Researcher: The surface this minibinder covers is a patch of helices and loops, mixing aromatic and charged side chains, on an MmcB family DNA repair protein from Bacteroidota.

The target sequence is: MFETELDMSLKFEQYLKANFGSTFIKECQGLFGVPDFLFYVKQKKETSVIAFELKLKNWQRAAKQAFRYKMFSNTSYVVLPEATVGNALANIELFQKYNIGLAKFDMNGSFAILFKPKPTLPYSEELNKKVLSSVDFSRKRTRNAGVFFD

The starting binder is: SERIERRKERILIATLQGVMSYDKANLPASTRREIARAIRALMRVVNRVIRLLERLVRRYAGDPEFVEFLESLISALEYFDGLLAFAI

How do they fit together?

Modeller: All structures and binding effects here are computed predictions, not measurements. On binder helix 1, L16 and Q17 lie against the target's loop residue F32, M20 against target K64 and R68, and I13 against target M71 and L127, while R10 pairs with target E126. Binder helix 3 adds Y79, L83, A85 and F86, which together cover the area around target F67, Y98 and Y123. Each binder mutant is compared with the baseline, the best design so far.

Researcher: What does F86I do?

Modeller: It is predicted to diminish binding greatly. Binder F86 sits among target A63, K64, F67, L94, Y98 and I100, a largely hydrophobic pocket, and with isoleucine no reliable binding arrangement emerges. A shorter, branched side chain probably cannot fill the space as a flat ring does.

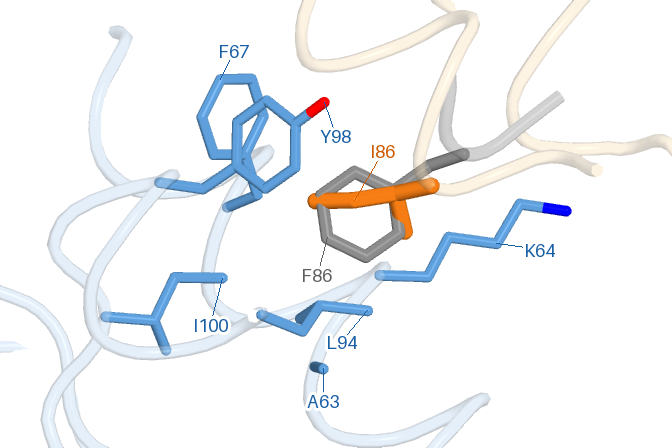
F86I beside target F67, L94, Y98 and I100, with the old side chain gray, the new one orange and target residues blue. Throughout, dashed lines are the polar contacts of just the one model drawn; the discussion ignores those that don't recur across predictions.

Researcher: And E9Q, on helix 1?

Modeller: The predicted effect is neutral, so the baseline stays. Binder E9 only grazes target Y123 and S124, and glutamine similarly grazes S124 and E126. At this edge of the interface, losing the charge seems to matter little.

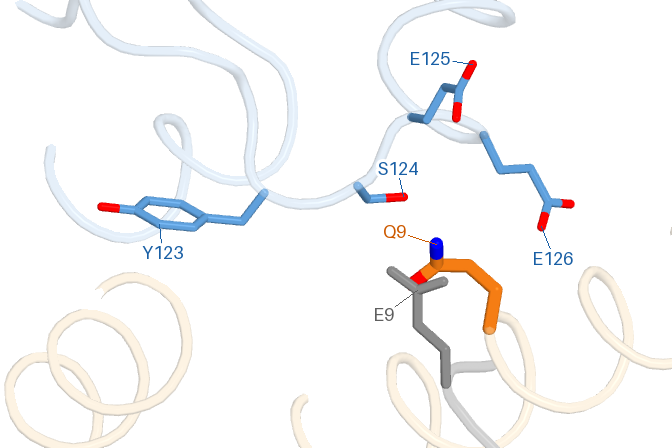
E9Q with target Y123, S124, E125 and E126.

Researcher: How about F86S?

Modeller: That ranks far worse. The phenylalanine's contacts disappear, and the binder cannot be placed with any certainty. Serine is small and polar, and would presumably leave the pocket around target F67 and I100 mostly empty.

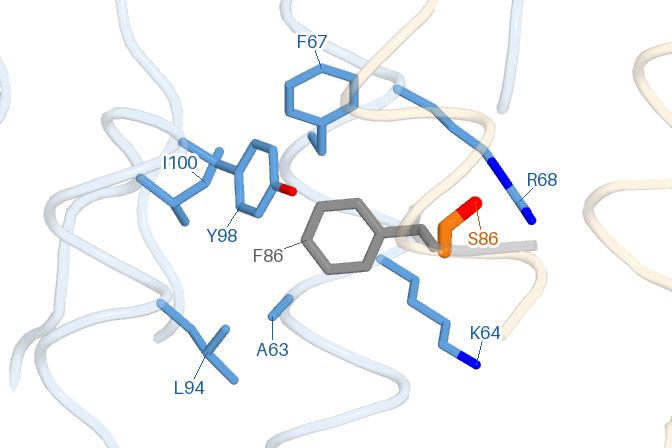
F86S with target A63, F67, L94, Y98 and I100.

Researcher: What if E9G, M20Q and Y79H come together?

Modeller: They are predicted to be very harmful, leaving no dependable model of the complex. Binder E9 is peripheral, but M20 lies along target K64 and R68, and Y79 touches target F67, K70, M71 and Y123 while hydrogen-bonding to the R68 backbone. More polar residues may serve those spots poorly, though the blame cannot be divided.

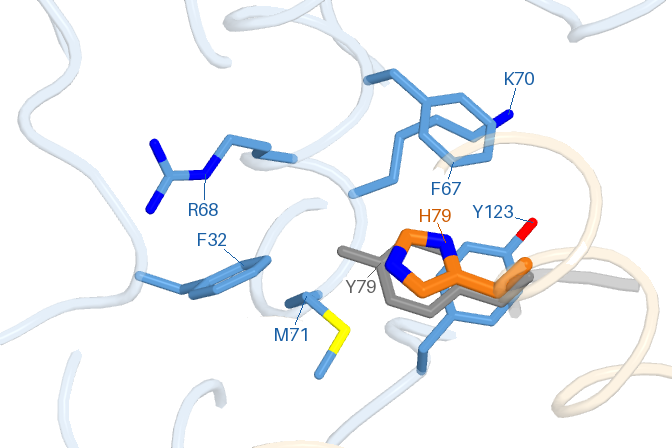
Y79H with target F67, R68, K70, M71 and Y123.

Researcher: What happens with S21D?

Modeller: S21D is predicted to boost binding greatly and becomes the baseline. The serine on helix 1 hardly reaches target R68, whereas aspartate forms a salt bridge with it. Binder D23 also gains a salt bridge with target K64. Matching acids to this basic patch probably outweighs the costs: binder K24 now approaches the like-charged target R61, and binder A85 leaves target Y98.

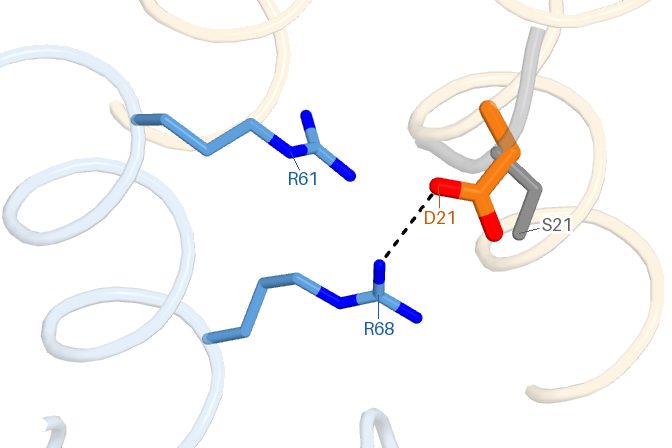
S21D with target R61 and R68.

Researcher: With D21 in place, what about M20I?

Modeller: It is predicted to destabilize the complex severely. Binder M20 lies against target F32, K64 and R68. Isoleucine keeps F32, R68 and a backbone hydrogen bond to K64, but no longer nestles against K64. Binder D23 loses its K64 salt bridge too, and binder Y79 its hydrogen bond to the target M71 backbone. In this setting, methionine's longer reach may help hold those neighbours in place.

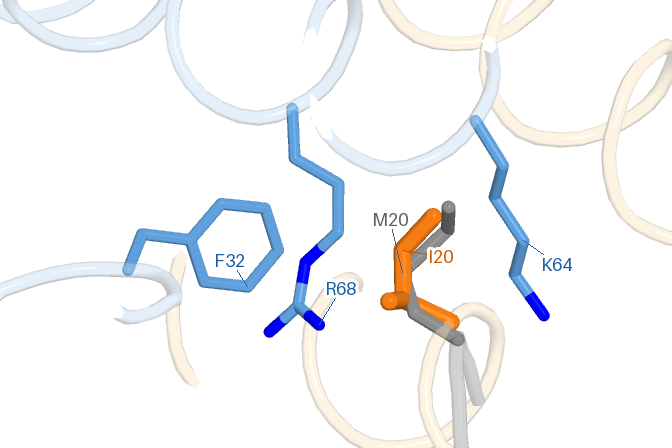
M20I with target F32, K64 and R68.

Researcher: How does a mutant with L16V, D21E and D23A fare?

Modeller: Its predicted effect is strongly negative. The binder shifts, and V16 lacks leucine's contact with target F32. Binder A23 cannot bridge to target K64, and binder E21 takes over that partner while giving up R68. Thinner hydrophobic contact and weaker charge pairing could both contribute.

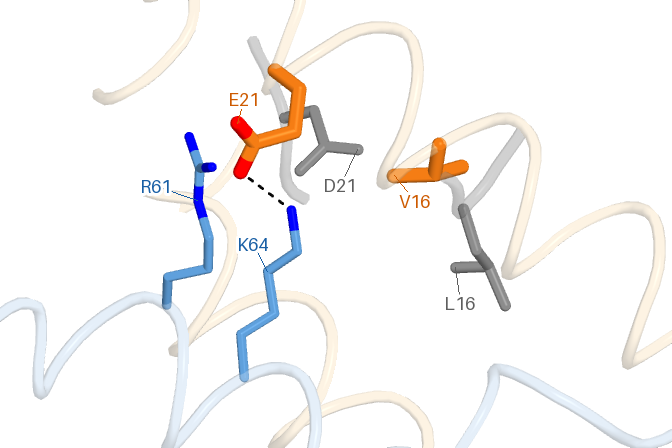
D21E and L16V with target R61 and K64, the old binder overlaid on the new pose.

Researcher: And I13L, Q17K and G82Y?

Modeller: This mutant ranks much worse and has no convincing docked position. In the baseline, binder I13 touches target L127, and Q17 meets target F32 and hydrogen-bonds to the L31 backbone. Binder G82, on helix 3, sits just off target F67 and Y98, where a tyrosine might be too bulky, but no mutation is isolated here.

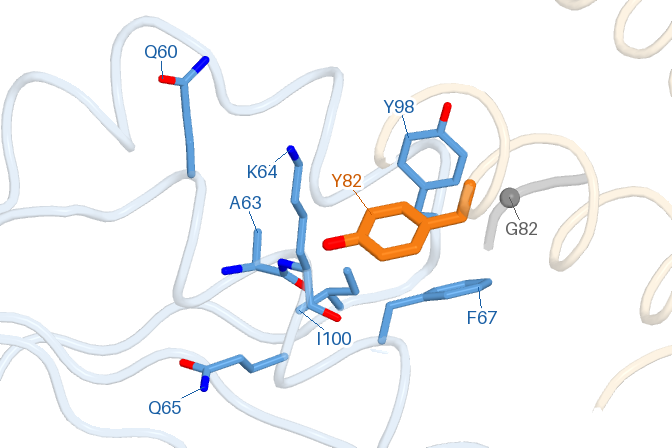
G82Y with target A63, K64, F67, Y98 and I100.

Researcher: What does L16V do alone?

Modeller: It is predicted to diminish binding sharply. Leucine and valine both touch target F32, so the contacts do not explain the drop. Perhaps the shorter valine fits less snugly, or suits helix 1 less well, as side chains branched near the backbone often do.

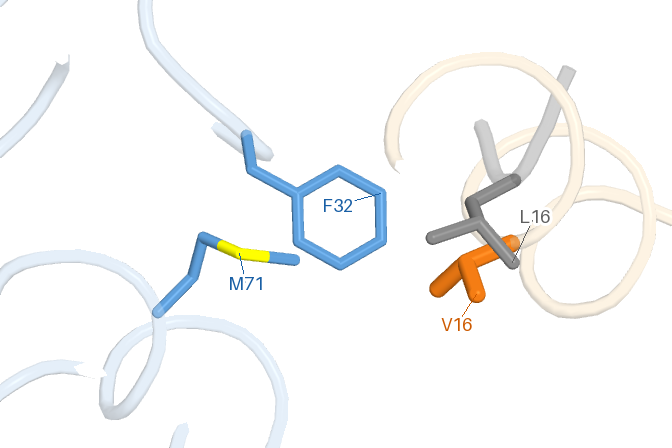
L16V with target F32 and M71.

Researcher: What about Y79F?

Modeller: The predicted effect is large and negative. The ring still lies against target F67, K70, M71 and Y123, but the baseline tyrosine's hydrogen bonds to the backbone of F67, R68 and M71 are gone. Binder Q17 also loses its bond to target L31. Since the mutation removes only a hydroxyl, that group probably anchors the ring to the target helix.

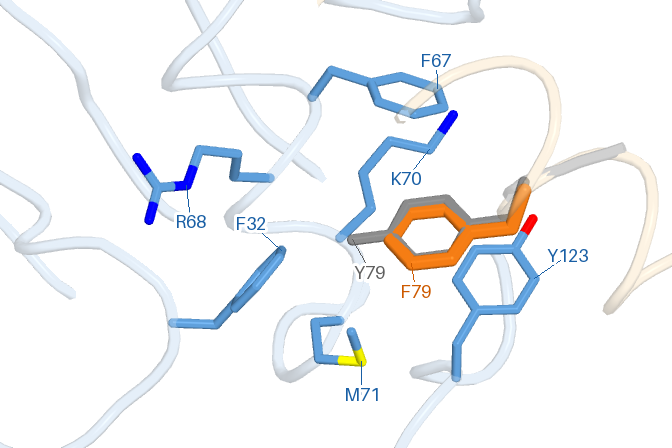
Y79F with target F67, R68, K70, M71 and Y123.

Researcher: Suppose helix 3 takes A76G, Y79E and L83Y.

Modeller: That set is predicted to be highly harmful. Binder E79 retains contact with target F67 and Y123 but loses K70, M71 and the backbone hydrogen bonds. Binder Y83 keeps target F32 and F67, trades R68 for M71 and Y123, and hydrogen-bonds to the M71 backbone. Binder G76 gains a backbone bond to target Y123, which alanine only skims. These additions apparently fail to replace Y79, and glycine may also loosen the helix.

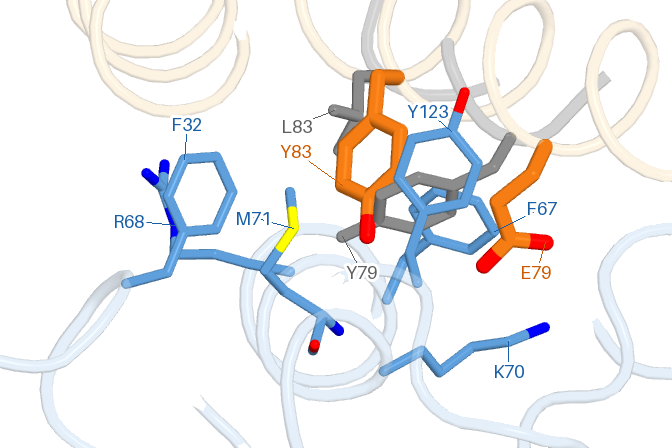
Y79E and L83Y with target F32, F67, M71 and Y123.

Researcher: What is the outcome of I13K, M20I and S75N?

Modeller: Together they are predicted to stabilize the complex, and all three pass into the new baseline. Binder K13 keeps isoleucine's contact with target L127, adds F32 and forms a salt bridge with E126. Lysine plausibly suits this spot because it has a hydrocarbon stem and a charged tip. Binder I20 touches only target F32, while binder L16 extends to target R68 and M71. Binder N75, like the serine, scarcely meets target Y123.

There are losses: binder R10 releases target E126, Q17 its bond to target L31, and D21 its bridge to target R68, which now pairs with binder D23. No single mutation can take the credit, and M20I, predicted to be harmful alone, evidently depends on its context.

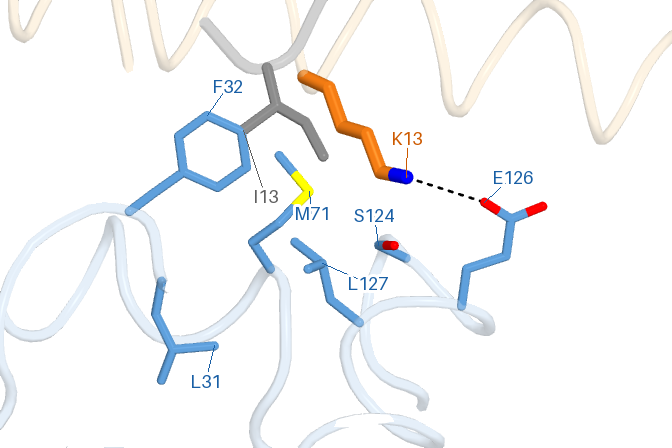
I13K with target F32, E126 and L127.

Researcher: From that baseline, what do D23E, E78Q and F86D do?

Modeller: They are predicted to diminish binding drastically, and the placement becomes unreliable. Binder D23 bridges target K64 and R68 in the baseline, whereas E78 only brushes target F67. Putting a charge into the hydrophobic pocket of binder F86 is the likeliest problem, though this mutant cannot establish that.

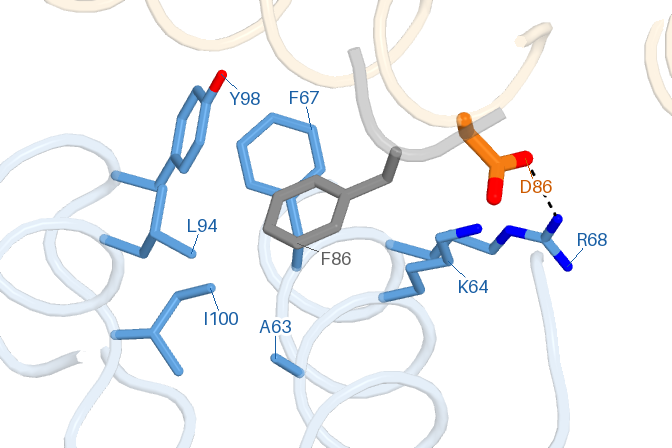
F86D with target A63, K64, F67, Y98 and I100.

Researcher: How about Y79W, D81G and F86V?

Modeller: The mutant ranks far below the baseline, with no trustworthy bound structure. Tryptophan is bulkier than binder Y79 and lacks its hydroxyl, while valine is much smaller than F86. Binder D81 has only slight contact with target Y98. Either aromatic replacement might be enough to cause the loss.

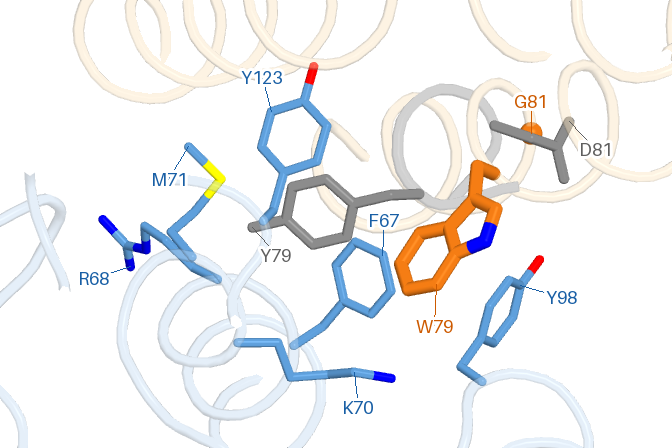
Y79W and D81G with target F67, M71, Y98 and Y123.

Researcher: And L16F, D23E and Y79H?

Modeller: These are predicted to destabilize the complex greatly, and again the docking is uncertain. Phenylalanine may crowd the space binder L16 fills between target F32, R68 and M71. Glutamate lengthens the acid facing target K64 and R68, and histidine probably cannot reach the backbone as tyrosine does. Their separate effects remain unknown.

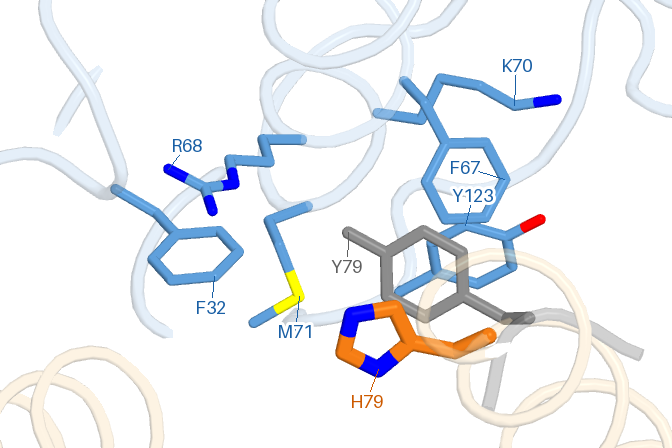
Y79H with target F67, R68, M71 and Y123.

Researcher: What about F86D by itself?

Modeller: Its predicted effect is severely negative. With aspartate replacing the ring among target F67, L94, Y98 and I100, no credible complex forms. Burying a carboxylate is generally costly, and this mutation alone could account for the earlier result with D23E and E78Q.

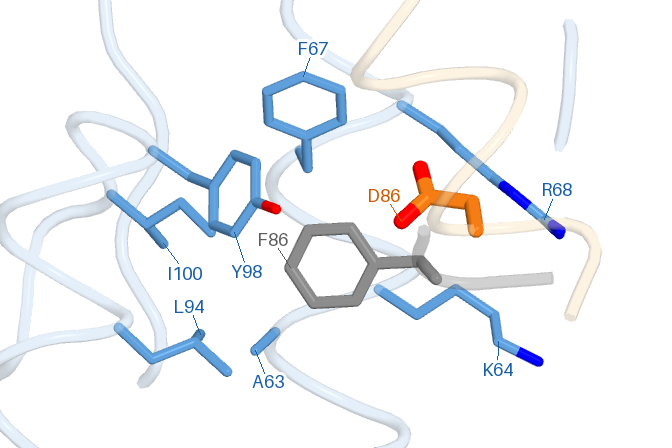
F86D with target F67, L94, Y98 and I100, the mutant overlaid on the earlier design's pose.

Researcher: What happens with L12Q, Q17I and Y79L?

Modeller: That combination is predicted to be very harmful. The binder moves, Q12 gives up leucine's contact with target Y123, and I17 loses glutamine's contact with target F32. Binder L79 still touches target F67, M71 and Y123 but makes no backbone hydrogen bonds. New links from binder D21 to target R68 and binder D81 to target Y98 apparently do not compensate.

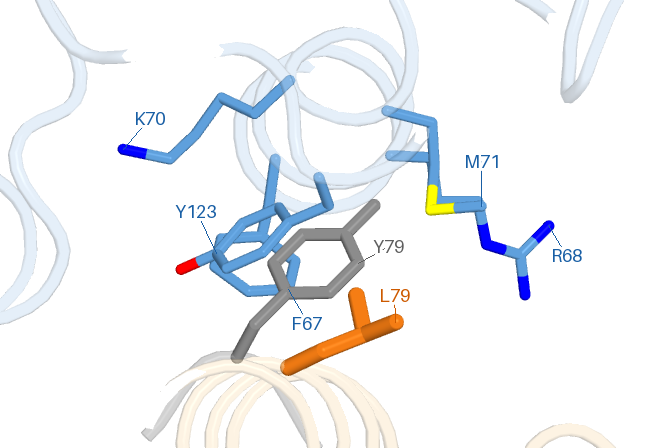
Y79L with target F67, R68, M71 and Y123.

Researcher: And F86Y?

Modeller: It ranks far worse, and the binder finds no reliable position. Tyrosine keeps the ring that fits among target A63, F67, L94 and I100, so the added hydroxyl is presumably too bulky or too polar for that pocket.

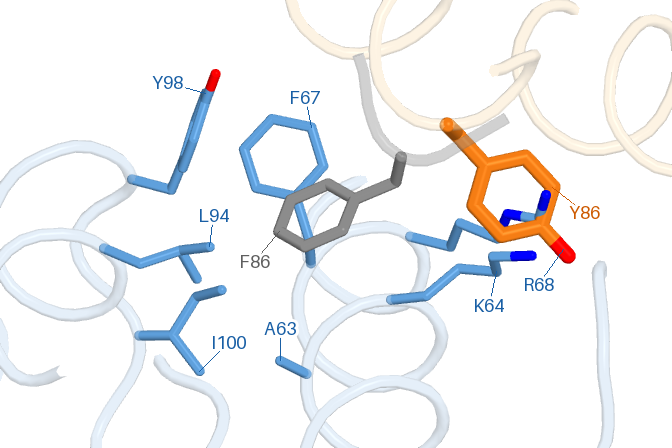
F86Y with target A63, F67, L94, Y98 and I100, the mutant overlaid on the earlier design's pose.

Researcher: Which design comes out best overall?

Modeller: The one carrying S21D, I13K, M20I and S75N. It ranks far better than the start, and its interface is predicted with confidence.

Its sequence is: SERIERRKERILKATLQGVIDYDKANLPASTRREIARAIRALMRVVNRVIRLLERLVRRYAGDPEFVEFLESLINALEYFDGLLAFAI

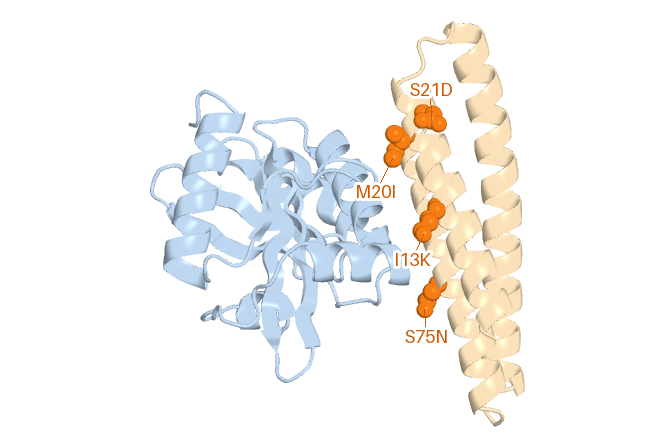
The whole final complex, with the target pale blue, the binder pale orange and side chains that differ from the start shown as orange spheres.

Researcher: So what does this target want from a binder?

Modeller: On binder helix 3, the predictions favor phenylalanine at 86, filling the hydrophobic pocket around target F67, L94, Y98 and I100. They favor tyrosine at 79, with its ring against target F67, M71 and Y123 and its hydroxyl available to the target backbone. Binder L83 lies between them, against target F67 and R68.

On helix 1, they favor leucine at 16, covering target F32 alongside binder Q17 and I20, and aspartates at 21 and 23 near the target's basic K64 and R68. Lysine at 13, pairing with target E126, belongs to the best design, although its benefit is not isolated. The peripheral binder position 9 tolerates glutamine.

The predictions argue against smaller, polar or charged residues at 86, and against even conservative changes such as F86Y, Y79F and L16V. Isoleucine at 20 is disfavored on its own and favored only as part of the combination with I13K and S75N.